Scientist: Which surface does this nanobody cover? Its target is an acyl-ACP thioesterase N-terminal hotdog domain-containing protein from Bacteroidota.

The target sequence is: MINNSFSYTLIVSESDIDTLNHVNNITYLQWVQNAAQKHWAILSNSEIDENYVWVVIRHEIDYFLPAILNDKITVSTYIGDSYGVKSERFVKIKKGDKILAKAKTIWCLLDKNTMKPVKVPSEIMAILQSEKA

The starting nanobody is: EVQLVESGGRLVRTGGSLRLSCAASGFNFDTLYAGWFRQAPGKEREVVAAINIANGITTHASFVKGRFTISRDNAKNTVYLQMNSLKPEDTAVYYCAAMTVDEDTDELTWPYWGQGTQVTVSS

Predicted starting complex, target first:
Amino acid sequence: MINNSFSYTLIVSESDIDTLNHVNNITYLQWVQNAAQKHWAILSNSEIDENYVWVVIRHEIDYFLPAILNDKITVSTYIGDSYGVKSERFVKIKKGDKILAKAKTIWCLLDKNTMKPVKVPSEIMAILQSEKA
Amino acid sequence: EVQLVESGGRLVRTGGSLRLSCAASGFNFDTLYAGWFRQAPGKEREVVAAINIANGITTHASFVKGRFTISRDNAKNTVYLQMNSLKPEDTAVYYCAAMTVDEDTDELTWPYWGQGTQVTVSS
Repeated sequence: MINNSFSYTLIVSESDIDTLNHVNNITYLQWVQNAAQKHWAILSNSEIDENYVWVVIRHEIDYFLPAILNDKITVSTYIGDSYGVKSERFVKIKKGDKILAKAKTIWCLLDKNTMKPVKVPSEIMAILQSEKA
Repeated sequence: EVQLVESGGRLVRTGGSLRLSCAASGFNFDTLYAGWFRQAPGKEREVVAAINIANGITTHASFVKGRFTISRDNAKNTVYLQMNSLKPEDTAVYYCAAMTVDEDTDELTWPYWGQGTQVTVSS
């Protein structure tokens, strides 16, 4: 298993659909953030979570194809470059082989005790840059 | 522009409870966190708790862990701080604040602050 990647699946529900009978663009952003949260939950531990929190400071998302009710969606993500106080993450939203959307997100690491950006510690950098085990 | 108004500060005995409220005029798309800070006489302002506006994830300073809880009512644009098991050292002016990101520079700052509400915990 590659530690720097993660995927999950979902079924589009009625709460996801806008008045045009397609998934709302805001929902795509929710799926993007969920992928990061689920992935980080696997990679992190209680000591890290006690002291640090990530916040998204930038979303770049390209929409290619719509999703509709009952579609089976695969959301795949991987960690890109990490530097200073930041880490890049890439997400693809797919239905079968079709790419519905692609995203790049920029995350900033905060010290929970000050709520200020902090340089990514070596222990976290090792997690972000980890290779296939 | 975010305007923040705190309320609920008062005198309370050691071991008591208190809930602070922060009414916001609204949060901009670039607002990342809302938070509670405090400043005791002669001390620097320090973060107490914060809540992520987009996803509701909360953080709490270690010195209030288990005693204070931040929460948000999205419909009312209001952030709360539930304070339990109060101690004399919790005596301070409590401030509500909002964190933003500069879209051009990606810098994170706390540019918006309320006027503060006094909490006094007696022995």

Colleague: It covers a largely hydrophobic patch of strands carrying target Val55, Ile57, Cys108, Leu110, Met115 and Pro117, with Arg58, Lys86 and a short loop nearby. All the complexes are models, so structures and binding outcomes alike are predicted rather than measured. Numbering runs sequentially along each chain, without an antibody scheme, and every replacement is in the binder.

Scientist: The first step is p.Leu32Ile + p.Tyr33Gln. What do those positions touch?

Colleague: Both CDR1 residues rest on target Val55, and the tyrosine also reaches target Leu110 and Met115. The pair is predicted to weaken binding. No reliable pose emerges for the variant. Losing the aromatic ring may cost packing, though the two effects cannot be separated.

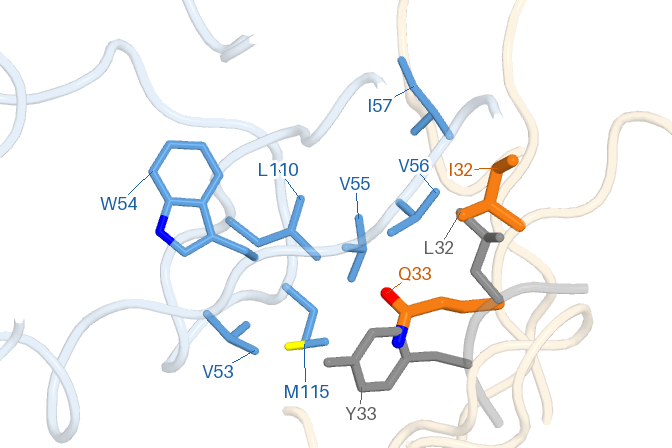
The site of p.Leu32Ile + p.Tyr33Gln near target Val55, Leu110 and Met115, with old side chains gray, new ones orange and target residues blue. Throughout, dashed lines are the polar contacts of just the one model drawn; the text follows the consensus of the predictions, so the two can differ.

Scientist: What about p.Val101Ala + p.Asp106Ile, in CDR3?

Colleague: Both original residues touch target Ile57, and the aspartate forms a salt bridge with target Lys86. Predicted binding weakens, so the start remains the baseline. The new contacts are uncertain, but alanine offers less surface and isoleucine cannot pair with a charge, and either could matter.

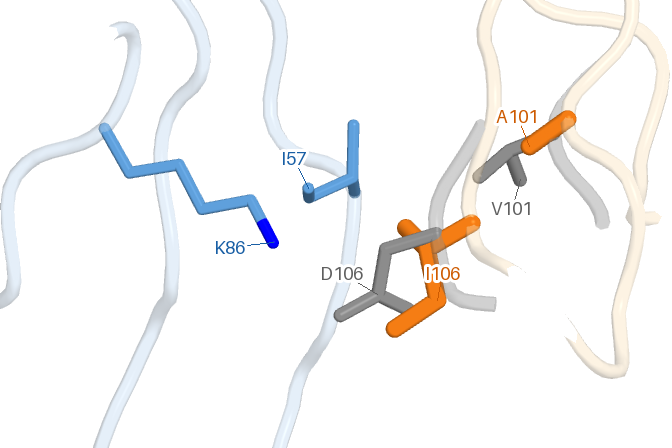
The replacements p.Val101Ala + p.Asp106Ile beside target Ile57 and Lys86.

Scientist: And p.Leu108Val?

Colleague: Binder Leu108, in CDR3, lies against target Ile57, Cys108 and Pro117. This replacement is predicted to strengthen binding greatly, and it enters the baseline. Valine keeps the contacts with target Cys108 and Pro117. Still hydrophobic but one carbon smaller, it may let the loop settle more comfortably against the strands.

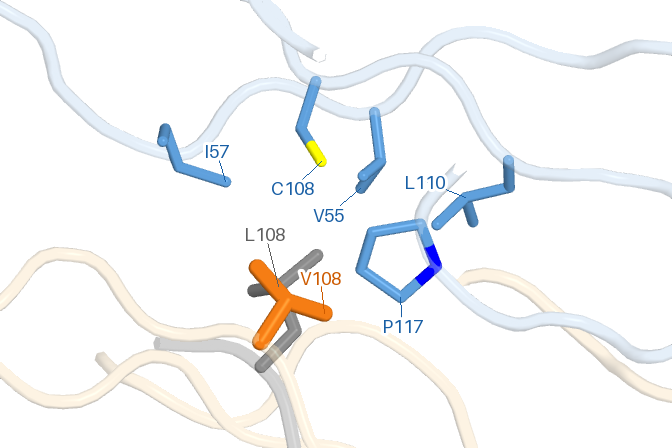
The replacement p.Leu108Val among target Ile57, Cys108 and Pro117.

Scientist: How does p.Asp30Asn + p.Asp106Leu compare with that?

Colleague: Binder Asp30, in CDR1, has no lasting target contact, while Asp106 has target Ile57 and Lys86 as partners. The prediction is stronger binding, and both replacements are carried forward. The asparagine makes no steady contact either, and the leucine lies against target Arg58. Packing along arginine's carbon chain may be worth more than an exposed salt bridge, but neither replacement can take the credit alone.

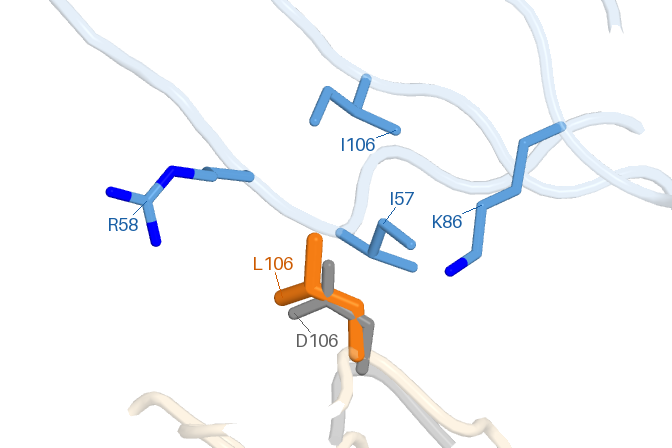
The replacement p.Asp106Leu with target Ile57, Arg58 and Lys86.

Scientist: What happens with p.Thr105His + p.Leu106Phe?

Colleague: In CDR3, Thr105 only grazes target Lys86, and Leu106 meets target Arg58. Together these replacements are predicted to weaken binding sharply. Histidine still grazes the lysine, while phenylalanine keeps the arginine contact and adds a backbone hydrogen bond to the lysine. Those contacts do not explain the loss.

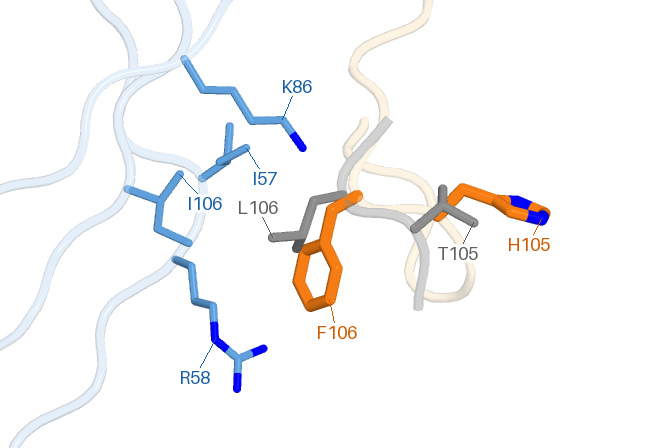
The pair p.Thr105His + p.Leu106Phe near target Arg58 and Lys86.

Scientist: Back in CDR1, what does p.Leu32Phe do?

Colleague: Binder Leu32 sits on target Val55. A large weakening of binding is predicted. Phenylalanine finds no stable contact, binder Tyr33 loses target Leu110 and Met115, and binder Ala50 also loses that methionine, although framework Val47 gains target Asn113. The ring probably fits poorly and shifts its neighbors off the patch.

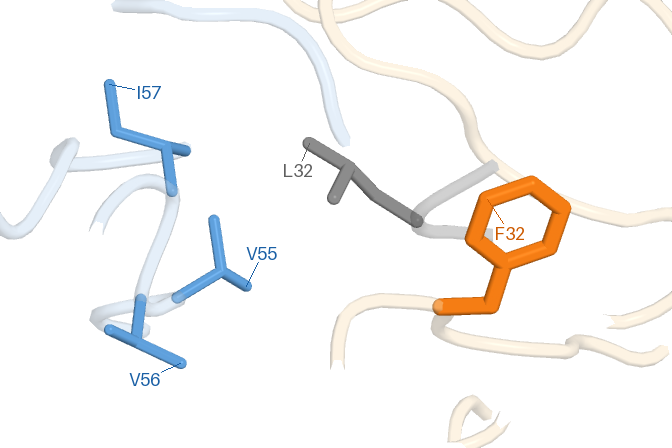
The replacement p.Leu32Phe beside target Val55, Val56 and Ile57.

Scientist: And next door, p.Tyr33Asn?

Colleague: The tyrosine spans target Val55, Leu110 and Met115. Replacing it is predicted to weaken binding severely, and the variant cannot be placed with confidence. A short, polar asparagine presumably cannot cover the hydrophobic surface that the ring does, which also fits the earlier glutamine result.

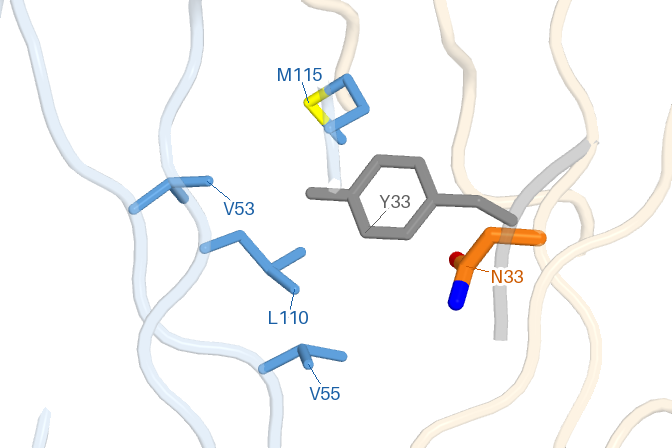
The p.Tyr33Asn variant laid onto the earlier design's pose, with target Val55, Leu110 and Met115.

Scientist: How does p.Val101Trp + p.Leu106Tyr fare?

Colleague: Binder Val101 contacts target Ile57, and binder Leu106 contacts target Arg58. Modeled binding is much weaker. Both rings keep those partners, and tyrosine even adds a hydrogen bond to the arginine, so the contacts give no clear reason. Their bulk might strain CDR3.

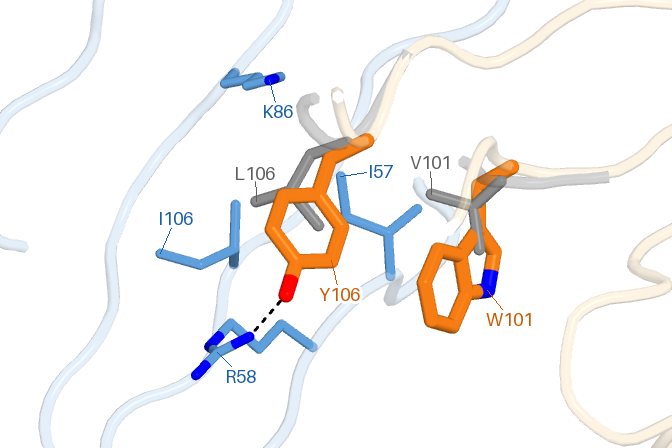
The pair p.Val101Trp + p.Leu106Tyr with target Ile57 and Arg58.

Scientist: What of p.Val101Ile + p.Val108Tyr?

Colleague: The first valine leans on target Ile57, the second on target Cys108 and Pro117. This step is predicted to weaken binding greatly and yields no dependable pose. Tyrosine may be too large where valine outperforms leucine, though the isoleucine could contribute.

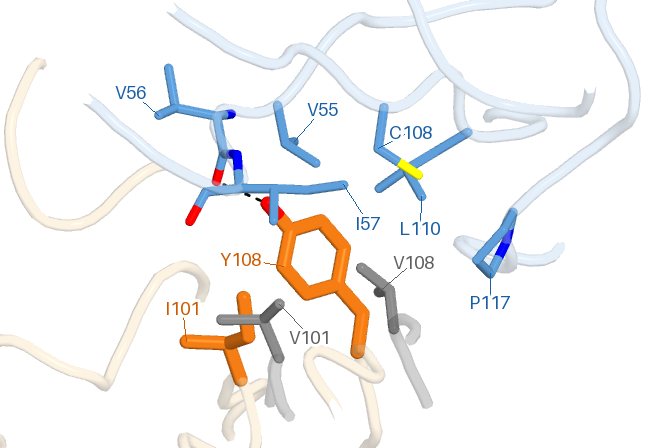
The pair p.Val101Ile + p.Val108Tyr near target Ile57, Cys108 and Pro117.

Scientist: Suppose the combination is p.Leu106Ile + p.Val108Tyr?

Colleague: That changes the leucine on target Arg58 and the valine on target Cys108 and Pro117. Again, predicted binding is far weaker, and the arrangement is uncertain. Tyrosine is common to both steps, which adds to the suspicion of crowding without isolating it.

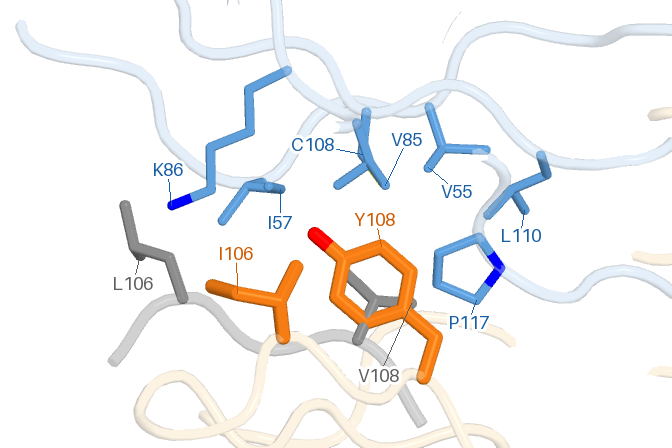
The pair p.Leu106Ile + p.Val108Tyr with target Lys86, Cys108 and Pro117.

Scientist: What does p.Val108Asp do alone?

Colleague: It swaps the valine against target Cys108 and Pro117 for a charged residue of similar size. Binding is predicted to weaken markedly. Aspartate holds no steady contact. Binder Thr109 picks up target Pro117, but binder Tyr33 loses target Leu110 and binder Met99 loses target Met115. Burying a carboxylate is costly, so this site probably needs nonpolar character as well as small size.

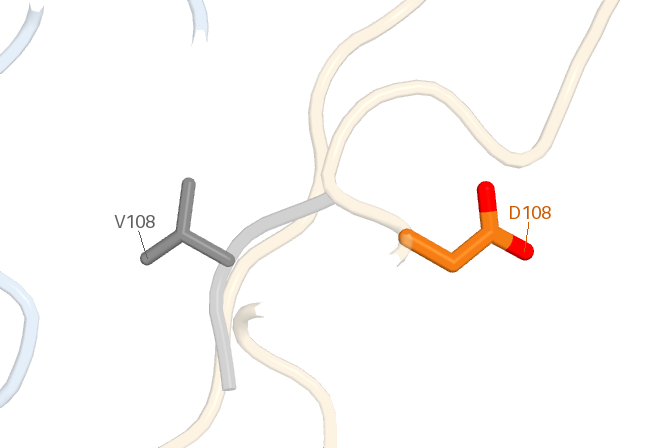
The replacement p.Val108Asp, with the old binder laid onto the new pose and no target residue close enough to draw.

Scientist: How about p.Phe29Ala + p.Gly56Asp?

Colleague: Neither Phe29 in CDR1 nor Gly56 in CDR2 consistently touches the target. The pair is predicted to strengthen binding, and both join the baseline. The new residues make no steady contact either, so contacts leave the gain unexplained. An indirect effect on loop shape is possible.

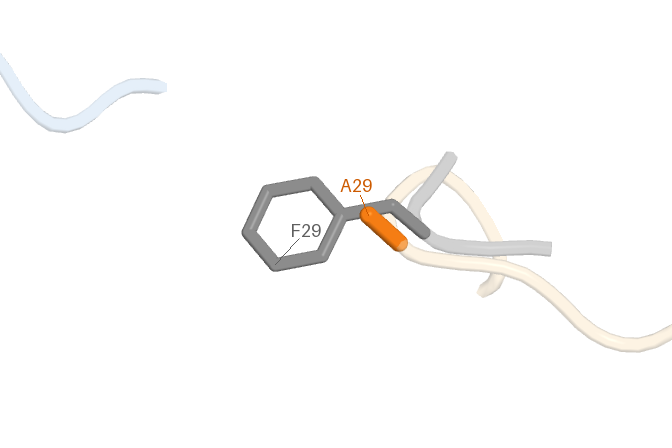
The replacement p.Phe29Ala, with no target residue near enough to show.

Scientist: What follows from p.Met99Arg?

Colleague: Binder Met99, in CDR3, nestles against target Leu110 and Met115. The models predict a steep weakening of binding and offer no trustworthy pose. Arginine is also long and flexible, but its charge probably suits these nonpolar partners poorly.

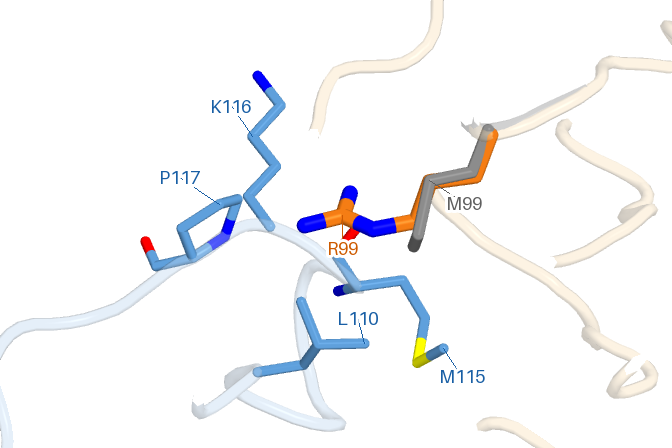
The p.Met99Arg variant laid onto the earlier design's pose, near target Leu110 and Met115.

Scientist: And p.Thr59Ser, in CDR2?

Colleague: In the current baseline, that threonine rests on target Met115. Predicted binding is essentially unchanged, and threonine stays. Serine only brushes target Lys112 and Met115, suggesting that the extra methyl group contributes little.

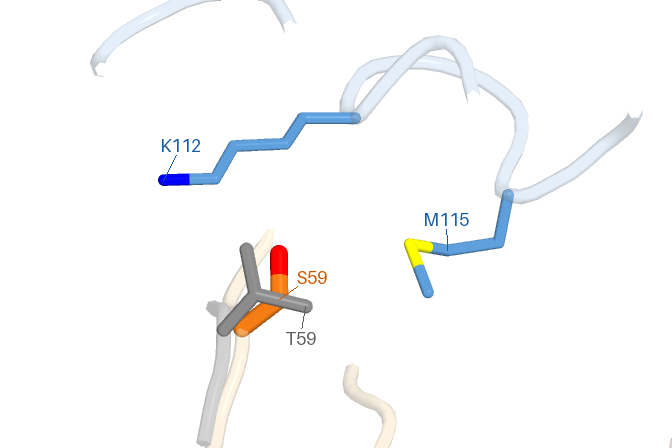
The replacement p.Thr59Ser beside target Lys112 and Met115.

Scientist: What is the effect of p.Val108Lys + p.Trp110Met?

Colleague: Binder Val108 now touches target Ile57 as well as Cys108 and Pro117. Nearby in CDR3, Trp110 lies against target Met115 and hydrogen-bonds to its backbone. The pair is predicted to weaken binding heavily, leaving the pose unresolved. Lysine brings charge to a hydrophobic site, and methionine lacks tryptophan's ring NH donor. Either might be responsible.

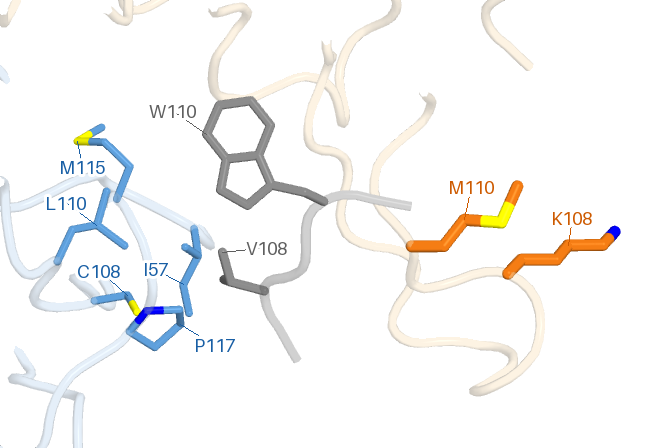
The p.Val108Lys + p.Trp110Met variant laid onto the earlier design's pose, with target Cys108, Met115 and Pro117.

Scientist: How does p.Asn52Ile + p.Leu106Glu do?

Colleague: Asn52, in CDR2, makes only glancing contact with target Val55, while binder Leu106 rests on target Arg58. Much weaker binding is predicted, with no reliable placement. Glutamate might seem a natural partner for arginine, but the loss of leucine's packing, or the change in CDR2, may outweigh any attraction.

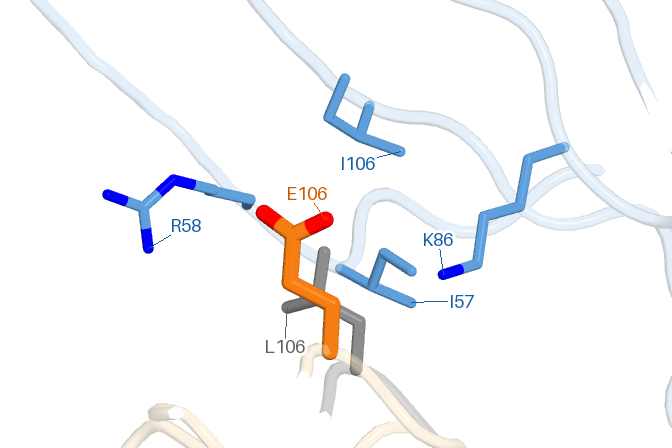
The replacement p.Leu106Glu near target Ile57, Arg58 and Lys86.

Scientist: Which design ranks best overall?

Colleague: The one carrying p.Phe29Ala + p.Asp30Asn + p.Gly56Asp + p.Asp106Leu + p.Leu108Val. Its interface is modeled with confidence, and it is predicted to bind far more strongly than the start.

Its sequence is: EVQLVESGGRLVRTGGSLRLSCAASGFNANTLYAGWFRQAPGKEREVVAAINIANDITTHASFVKGRFTISRDNAKNTVYLQMNSLKPEDTAVYYCAAMTVDEDTLEVTWPYWGQGTQVTVSS

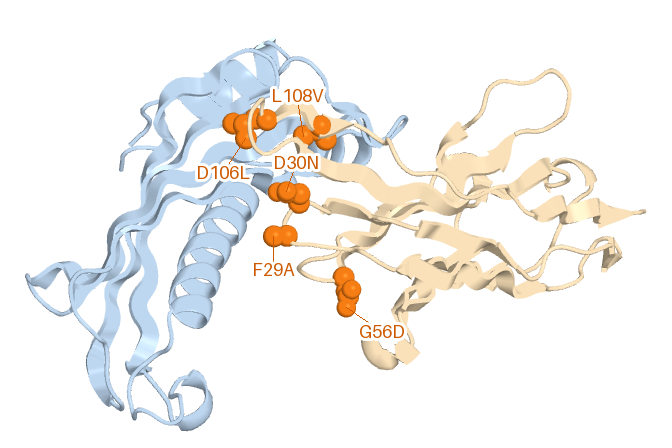
The whole final complex, with the target pale blue, the binder pale orange and side chains that differ from the start as orange spheres.

Scientist: So what does this target want from a binder?

Colleague: The predictions favor closely fitted hydrophobic side chains. Binder Leu32 and Tyr33 cover target Val55. Binder Tyr33, Met99 and Trp110 gather around target Met115, supported by binder Val47 and Ala50, with the tryptophan adding a hydrogen bond to the target's backbone. Binder Val101 covers target Ile57. The clearest preference is for a small, nonpolar valine at binder position 108, over target Cys108 and Pro117. Leucine at binder position 106, against target Arg58, is favored as part of a pair, and binder position 59 accepts threonine or serine.

The predictions argue against charge at binder positions 99 and 108, a small polar residue at 33 and phenylalanine at 32. Rings at 101, 106 and 108 also look unfavorable, though that evidence comes only from paired replacements. Even with an added hydrogen bond, bulkier variants rank below the one with compact aliphatic side chains at those positions.